Student: What surface does this binder cover? Its target is a PaaX family transcriptional regulator from Sulfolobus islandicus.

Target: MSKPLGEPKGLVEKCWNLSEVEQAYRAFLEKWNGVLEKVSSLKSNEAFVTRILLVHEYRKFLNIDSDLPEDLLPPNWIGYTAYDLFMKLREELTPKANEFFYKVYEP

Starting binder: QLTPEEEFEEFLDDLLENDPDSKLAKQYKKLFSKLSPSQKKRARRIGSRLYSEYRKIAGEEYFEPDDLFEYFLKALRLIKRQ

Here is the predicted structure of the unmutated complex.
Amino acid sequence: MSKPLGEPKGLVEKCWNLSEVEQAYRAFLEKWNGVLEKVSSLKSNEAFVTRILLVHEYRKFLNIDSDLPEDLLPPNWIGYTAYDLFMKLREELTPKANEFFYKVYEP
Amino acid sequence: QLTPEEEFEEFLDDLLENDPDSKLAKQYKKLFSKLSPSQKKRARRIGSRLYSEYRKIAGEEYFEPDDLFEYFLKALRLIKRQ
């Protein structure tokens, strides 16, 4: 029924299937690190759409992470790396995305 | 078969009919109802243009309009301030 105290990671994986969450984060990092290399060459319309996609894809993790017990995560939880990439990308995309938005708003 | 502009209009109609109490629907109704007829026409042109550009780049395989809609709400707020 219950596991001994010596297996707290086993209980966390059972409740949240951390392996699947890690795989989802790895896919996110692979895709978005590639995008980061190209941000400087994006046109404003491309940056506008790319920023929307970035926020949409990262938002999917917010429900998962809000329910994870932080003290049971590995020390270098891959979610922390994904958050840093998300924040960096969002900051780099925002000026160009805003440029496109205001071109549409102020014809 | 529908143009991106027609798809945007259907999205707005569906939001108001199917999810009228959502945060997005409430914000849209509040902001849009206070606009003059000319401001409404401008708002719809802006929304259609943003939607059209999103569809060109994102393609037809995937569409999640909520984050796009936040830009539309931003445009409504800016128009309302004038």

Tutor: It covers a largely hydrophobic, helical patch: target F48, V49, I52 and L53, alongside F100, F101, V104 and Y105, with polar N45, H56 and R59 at the edges. The binder's third and fourth helices lie across it. Every structure and binding effect here is computed, not measured.

Student: Take F63Y+Q82E. Binder loop residue F63 has no lasting target contact, and terminal Q82 hydrogen-bonds to target Y105.

Tutor: This variant is predicted to strengthen binding and becomes the working design. Y63 meets target H56, E82 keeps the hydrogen bond, and binder I79 gains a backbone hydrogen bond to Y105. Either edit could be responsible.

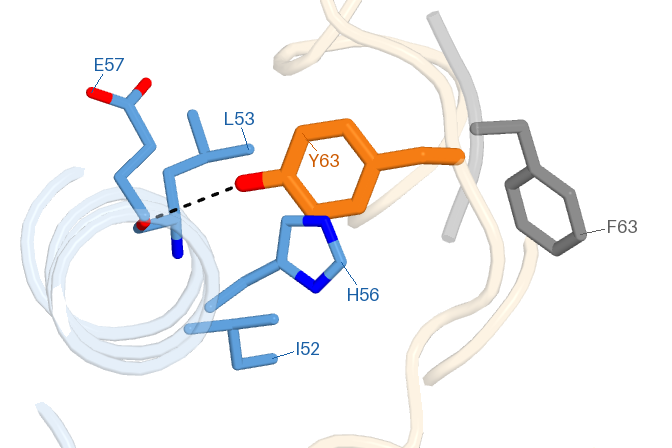
F63Y near target H56 and E57, with the old side chain gray, the new one orange and target residues blue. These views use one predicted model apiece and draw its polar contacts as dashes; the text counts only contacts that most of the models share.

Student: What about L50M? In helix 3, L50 rests against target F48, F101 and V104.

Tutor: Predicted binding is about the same, so leucine stays. Methionine loses V104 but still reaches both aromatic rings, which may be enough.

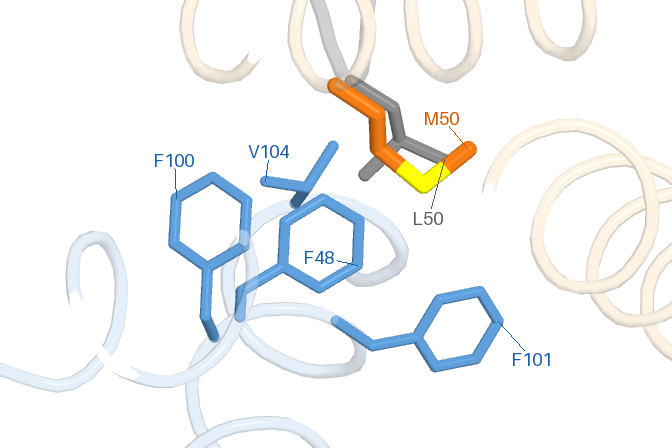
L50M with target F48, F101 and V104.

Student: E53Q removes a charge from helix 3, where E53 hydrogen-bonds to target N45 and touches F100.

Tutor: It is expected to make little difference and is not kept. Glutamine preserves the hydrogen bond and the F100 contact, so the negative charge seems dispensable.

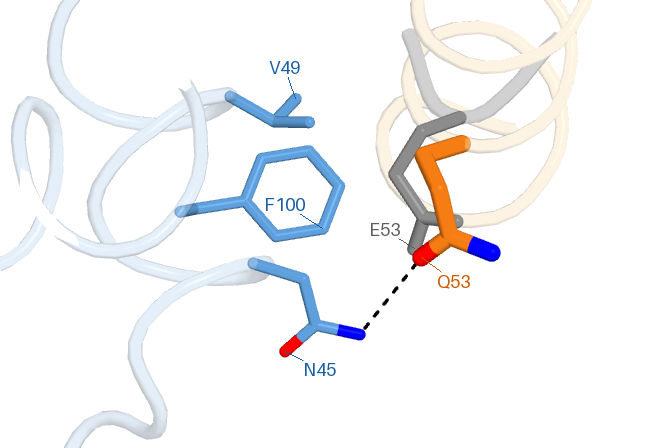
E53Q beside target N45 and F100.

Student: And L50F+Y54F? L50 sits on the aromatic patch, and Y54, a turn along, covers target V49, I52 and L53.

Tutor: The pair is predicted to bind more tightly, and both edits join the working design. Each phenylalanine keeps its predecessor's partners. Binder R49 gains target F100, and binder A58 and Y62 gain L53 and K31 respectively, while Y63 leaves H56. A larger ring at 50 or a missing hydroxyl at 54 might suit this oily surface, but the effects are not separated.

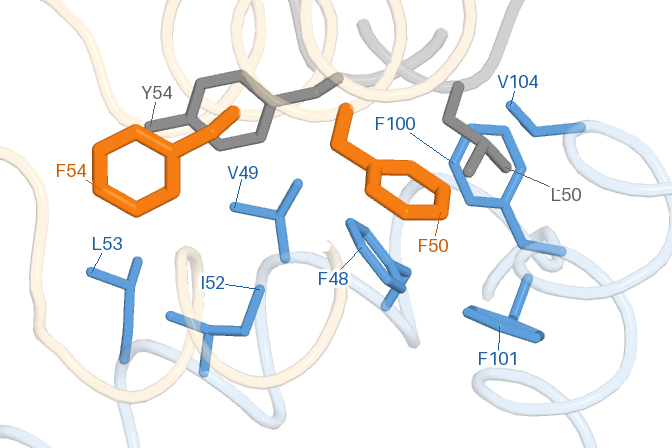
L50F+Y54F against target F48, V49, I52, L53 and F101.

Student: How does F50L+E64I fare? F50 touches target F48, F101 and V104, while loop residue E64 makes no regular contact.

Tutor: Binding is predicted to hold level, and the working design stands. Leucine reaches the same partners and I64 stays off the target, suggesting that position 50 need not be aromatic.

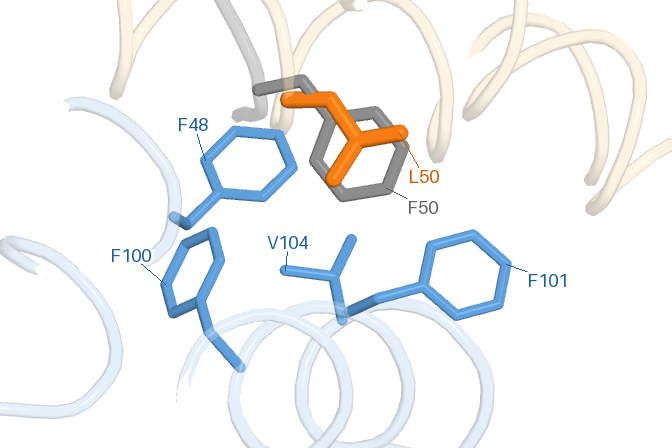
F50L among target F48, F101 and V104.

Student: Consider L24F+A75V. L24, in helix 2, is off the interface; A75, in helix 4, touches target F101.

Tutor: No real change in binding is expected, so neither is adopted. F24 remains off the interface and V75 still meets F101. There seems to be room for valine, without evident benefit.

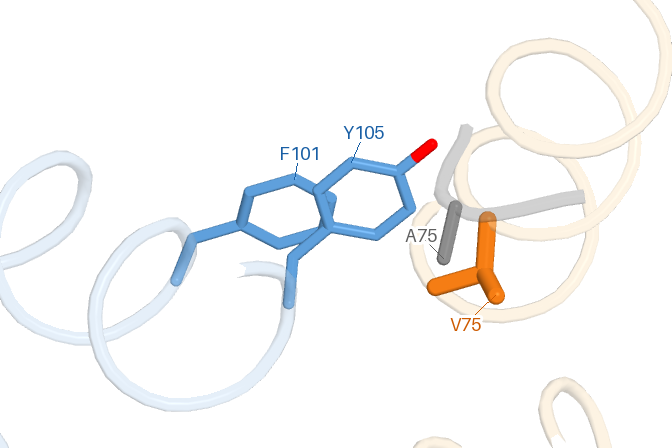
A75V near target F101 and Y105.

Student: What happens with D67P? Early in helix 4, D67 touches target V55 and forms a salt bridge with R59.

Tutor: This edit is expected to help, and it enters the working design. Proline lies against target I52, V55 and H56, while binder E70 takes over the R59 salt bridge. Proline is often comfortable at a helix's start, and here it probably adds nonpolar contact without sacrificing the charge pairing.

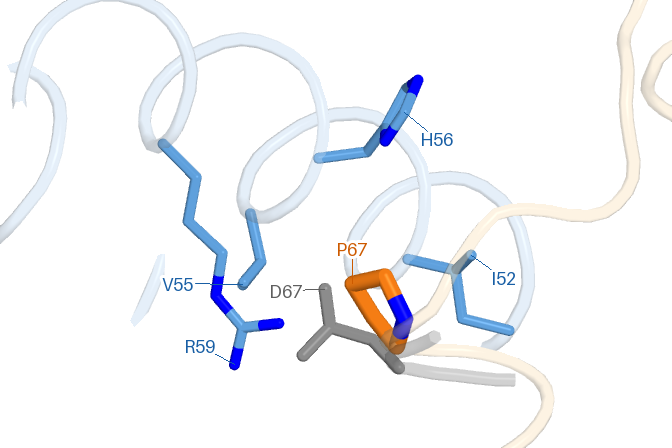
D67P with target I52, V55, H56 and R59.

Student: In I57V+Y62F, helix 3 residue I57 starts against target N45, E46 and V49, and loop residue Y62 against L53.

Tutor: Predicted binding hardly moves, and the edits are left behind. V57 retains only V49, and F62 no longer settles on the target. The lost contacts may contribute little.

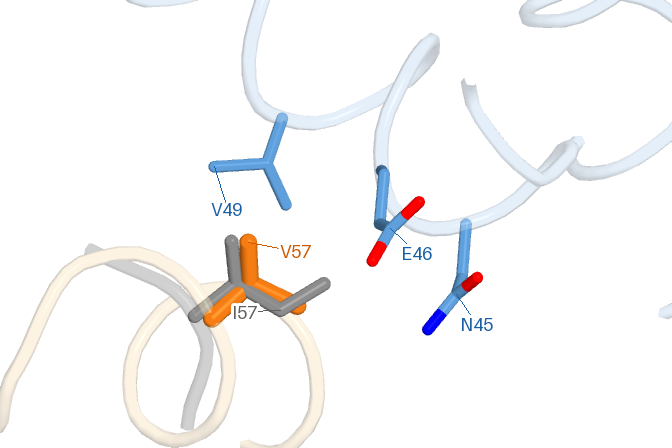
I57V beside target N45, E46 and V49.

Student: A58K lengthens a helix 3 residue that only grazes target V49 and L53.

Tutor: It is expected neither to help nor to hurt, so alanine remains. Lysine reaches both residues, presumably with its hydrocarbon stem, but extra contact need not improve a design.

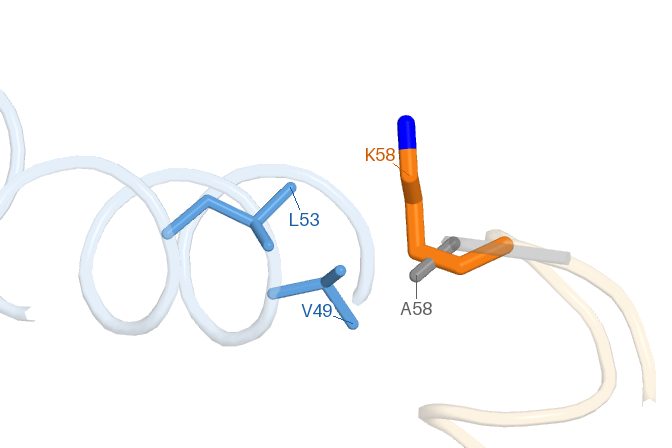
A58K next to target V49 and L53.

Student: What of R49K+F50L? Binder R49 leans on target F100 and V104, and F50 on F48, F101 and V104.

Tutor: The prediction is essentially unchanged, as is the working design. K49 keeps V104 but loses F100, and L50 keeps its partners. Arginine's reach to F100 looks optional.

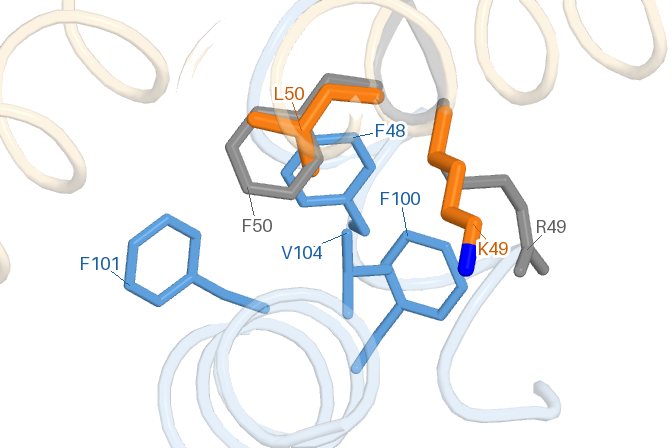
R49K+F50L facing target F48, F100, F101 and V104.

Student: F50L+F54Y restores the starting residues where F50 meets the aromatic patch and F54 covers target V49, I52 and L53.

Tutor: It is predicted to bind about equally well, and the phenylalanines stay. Both restored residues reach the same partners as before. That tempers the earlier gain: with P67 present, the phenylalanines show no clear advantage, and the contacts do not explain why.

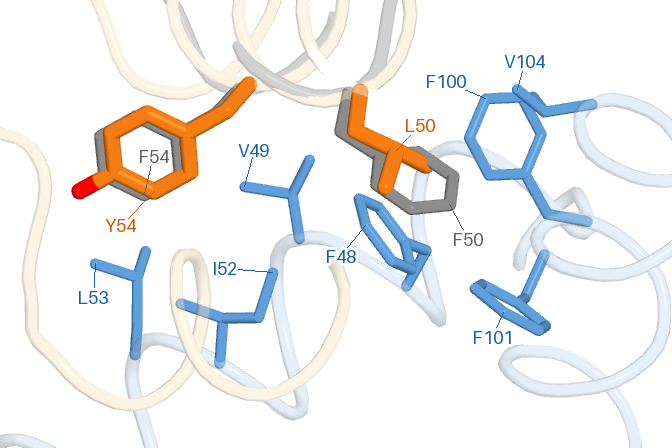
F50L+F54Y over target F48, V49, I52, L53 and F101.

Student: Then E53Y+L78A? E53 hydrogen-bonds to target N45 and touches F100; L78, in helix 4, contacts F101, Y102 and Y105.

Tutor: Together they are predicted to weaken binding and are dropped. Y53 keeps F100 but loses N45. A78 holds Y105, including the backbone hydrogen bond, but loses F101 and Y102. Shortening leucine plausibly uncovers those rings, though the bulky tyrosine could also contribute.

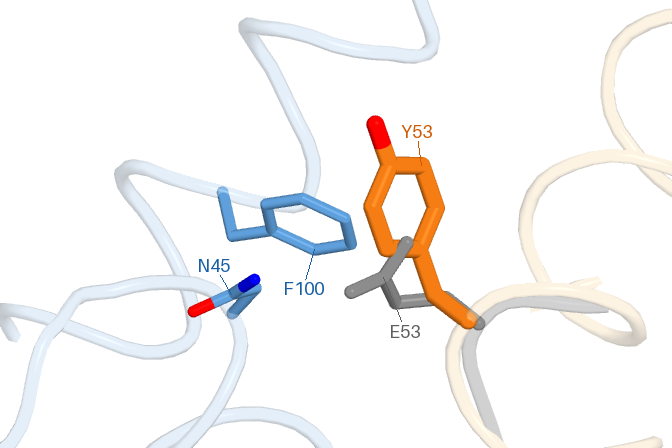
E53Y near target N45 and F100.

Student: How about R42L+A58I? In helix 3, R42 lies against target Y105 and hydrogen-bonds to its backbone, while A58 skims V49 and L53.

Tutor: This variant is predicted to bind much more weakly and is set aside. L42 loses Y105, and I58 touches L53 while binder Y62 leaves it. Leucine cannot supply arginine's side-chain hydrogen bond, a likely cost, but branched isoleucine may also disturb the nearby loop.

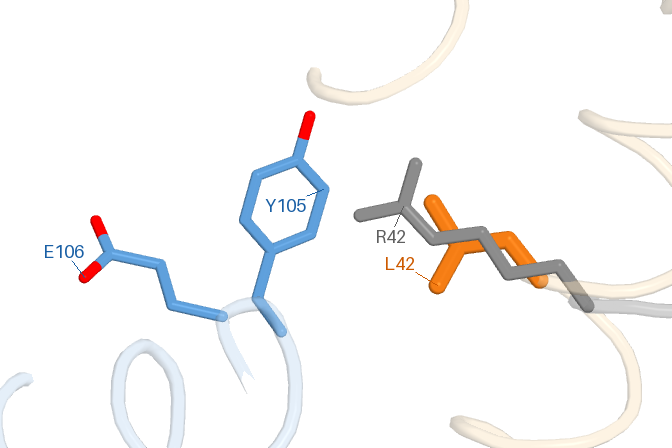
R42L beside target Y105 and E106.

Student: F50N+I79Q changes F50, on target F48, F101 and V104, and helix 4 residue I79, which touches Y105 and hydrogen-bonds to it through the backbone.

Tutor: It is expected to hurt badly and is discarded. The binder cannot be placed reliably, so its new contacts are unknown. Polar amides probably suit these hydrophobic sites poorly, though neither edit can be singled out.

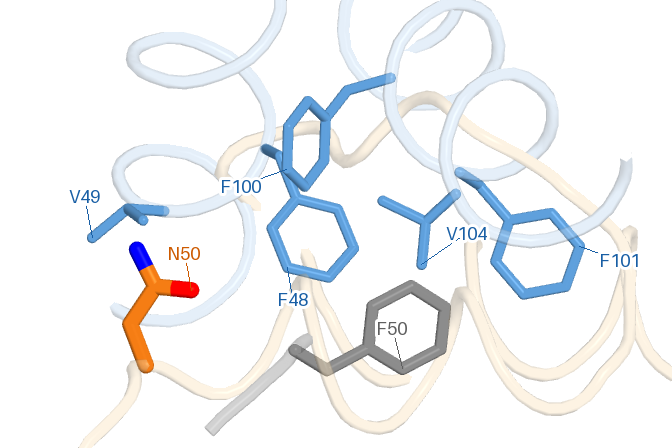
F50N laid onto the earlier design's pose, with target F48, F101 and V104.

Student: And P67Y+K74N, both in helix 4? P67 meets target I52, V55 and H56, and K74 lies along F101.

Tutor: Weaker binding is predicted, so the working design stands. Y67 touches V55 and R59 but loses I52 and H56, and binder E70's salt bridge disappears. N74 still reaches F101. Losing proline's compact fit may be the cause, although asparagine also favors helices less than lysine does.

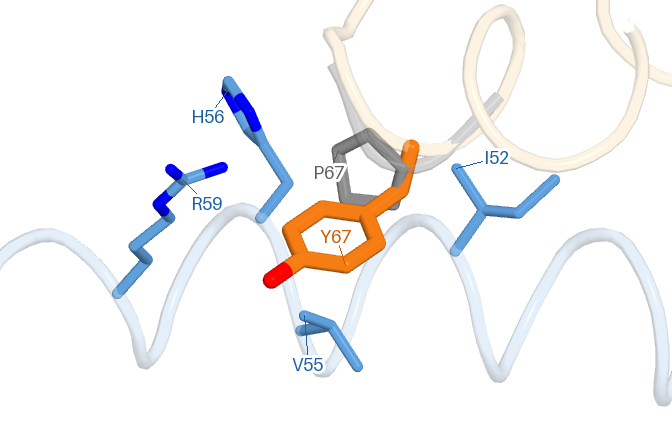
P67Y among target I52, V55, H56 and R59.

Student: E53I+E82R replaces glutamates that hydrogen-bond to target N45 and Y105, respectively.

Tutor: Predicted binding stays much the same, and neither edit is kept. I53 touches N45, F48 and F100 without the hydrogen bond. R82 only brushes Y105, which binder I79 also loses. Either those interactions are minor or the new nonpolar contact offsets them.

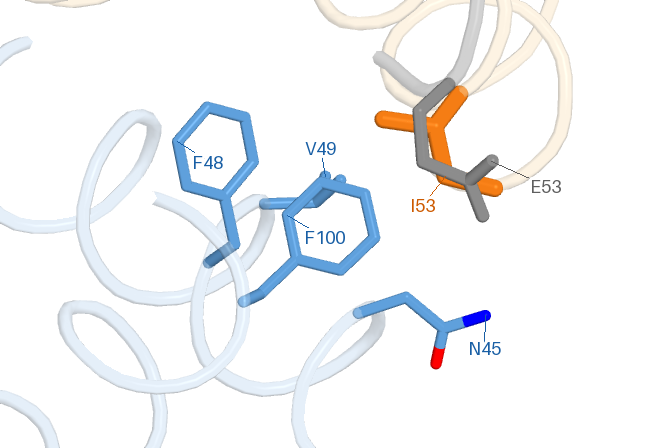
E53I with target N45, F48 and F100.

Student: What about E53K+I57Y? E53 meets target N45 and F100, and I57 meets N45, E46 and V49.

Tutor: The pair is predicted to weaken binding sharply and is not adopted. K53 keeps both neighbors without the hydrogen bond, and Y57 retains only V49. Variants with I53 or V57 tolerate similar losses, so these contacts alone do not explain it. Positive charge at 53 or bulk at 57 might.

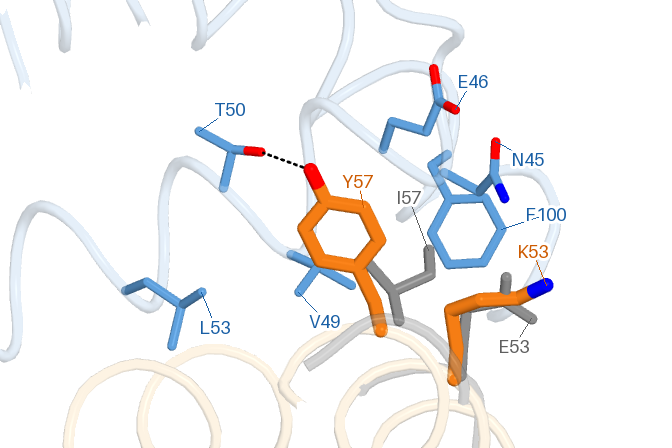
E53K+I57Y near target N45, E46, V49 and F100.

Student: Which design comes out best overall?

Tutor: The one carrying L50F+Y54F+F63Y+D67P+Q82E. It is predicted to bind far more tightly than the start, with a confidently modelled interface.

Final binder: QLTPEEEFEEFLDDLLENDPDSKLAKQYKKLFSKLSPSQKKRARRIGSRFYSEFRKIAGEEYYEPDPLFEYFLKALRLIKRE

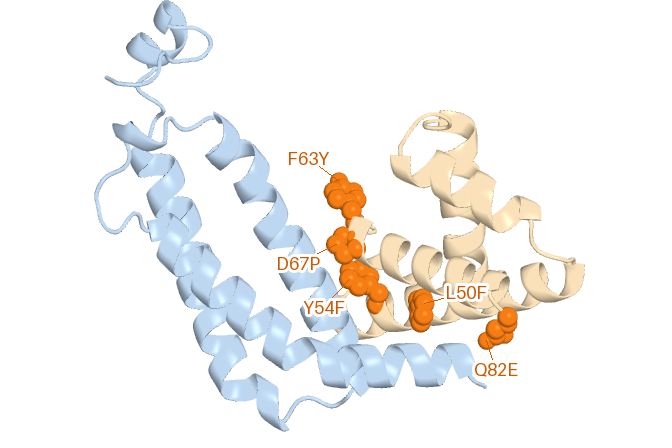
The final complex, with the target pale blue, the binder pale orange and side chains that differ from the start as orange spheres.

Student: So what does this target want from a binder?

Tutor: The predictions favor a hydrophobic center. Binder position 50 takes phenylalanine, leucine or methionine against target F48 and F101, and 54 takes phenylalanine or tyrosine over V49, I52 and L53. Binder Y71 also spans this center, though it is never varied. Proline at 67 has the clearest individual support, covering target I52, V55 and H56 while binder E70 pairs with R59.

Around target Y105, they favor keeping binder R42 for its hydrogen bond and L78 and I79 for nonpolar contact. Position 53 accepts glutamate, glutamine or isoleucine, and 57 isoleucine or valine.

They argue against polar residues at 50 and 79, leucine at 42 with isoleucine at 58, alanine at 78, lysine or tyrosine at 53, and tyrosine at 57 or 67 or asparagine at 74. Each warning comes from paired edits, so the individual culprits remain uncertain.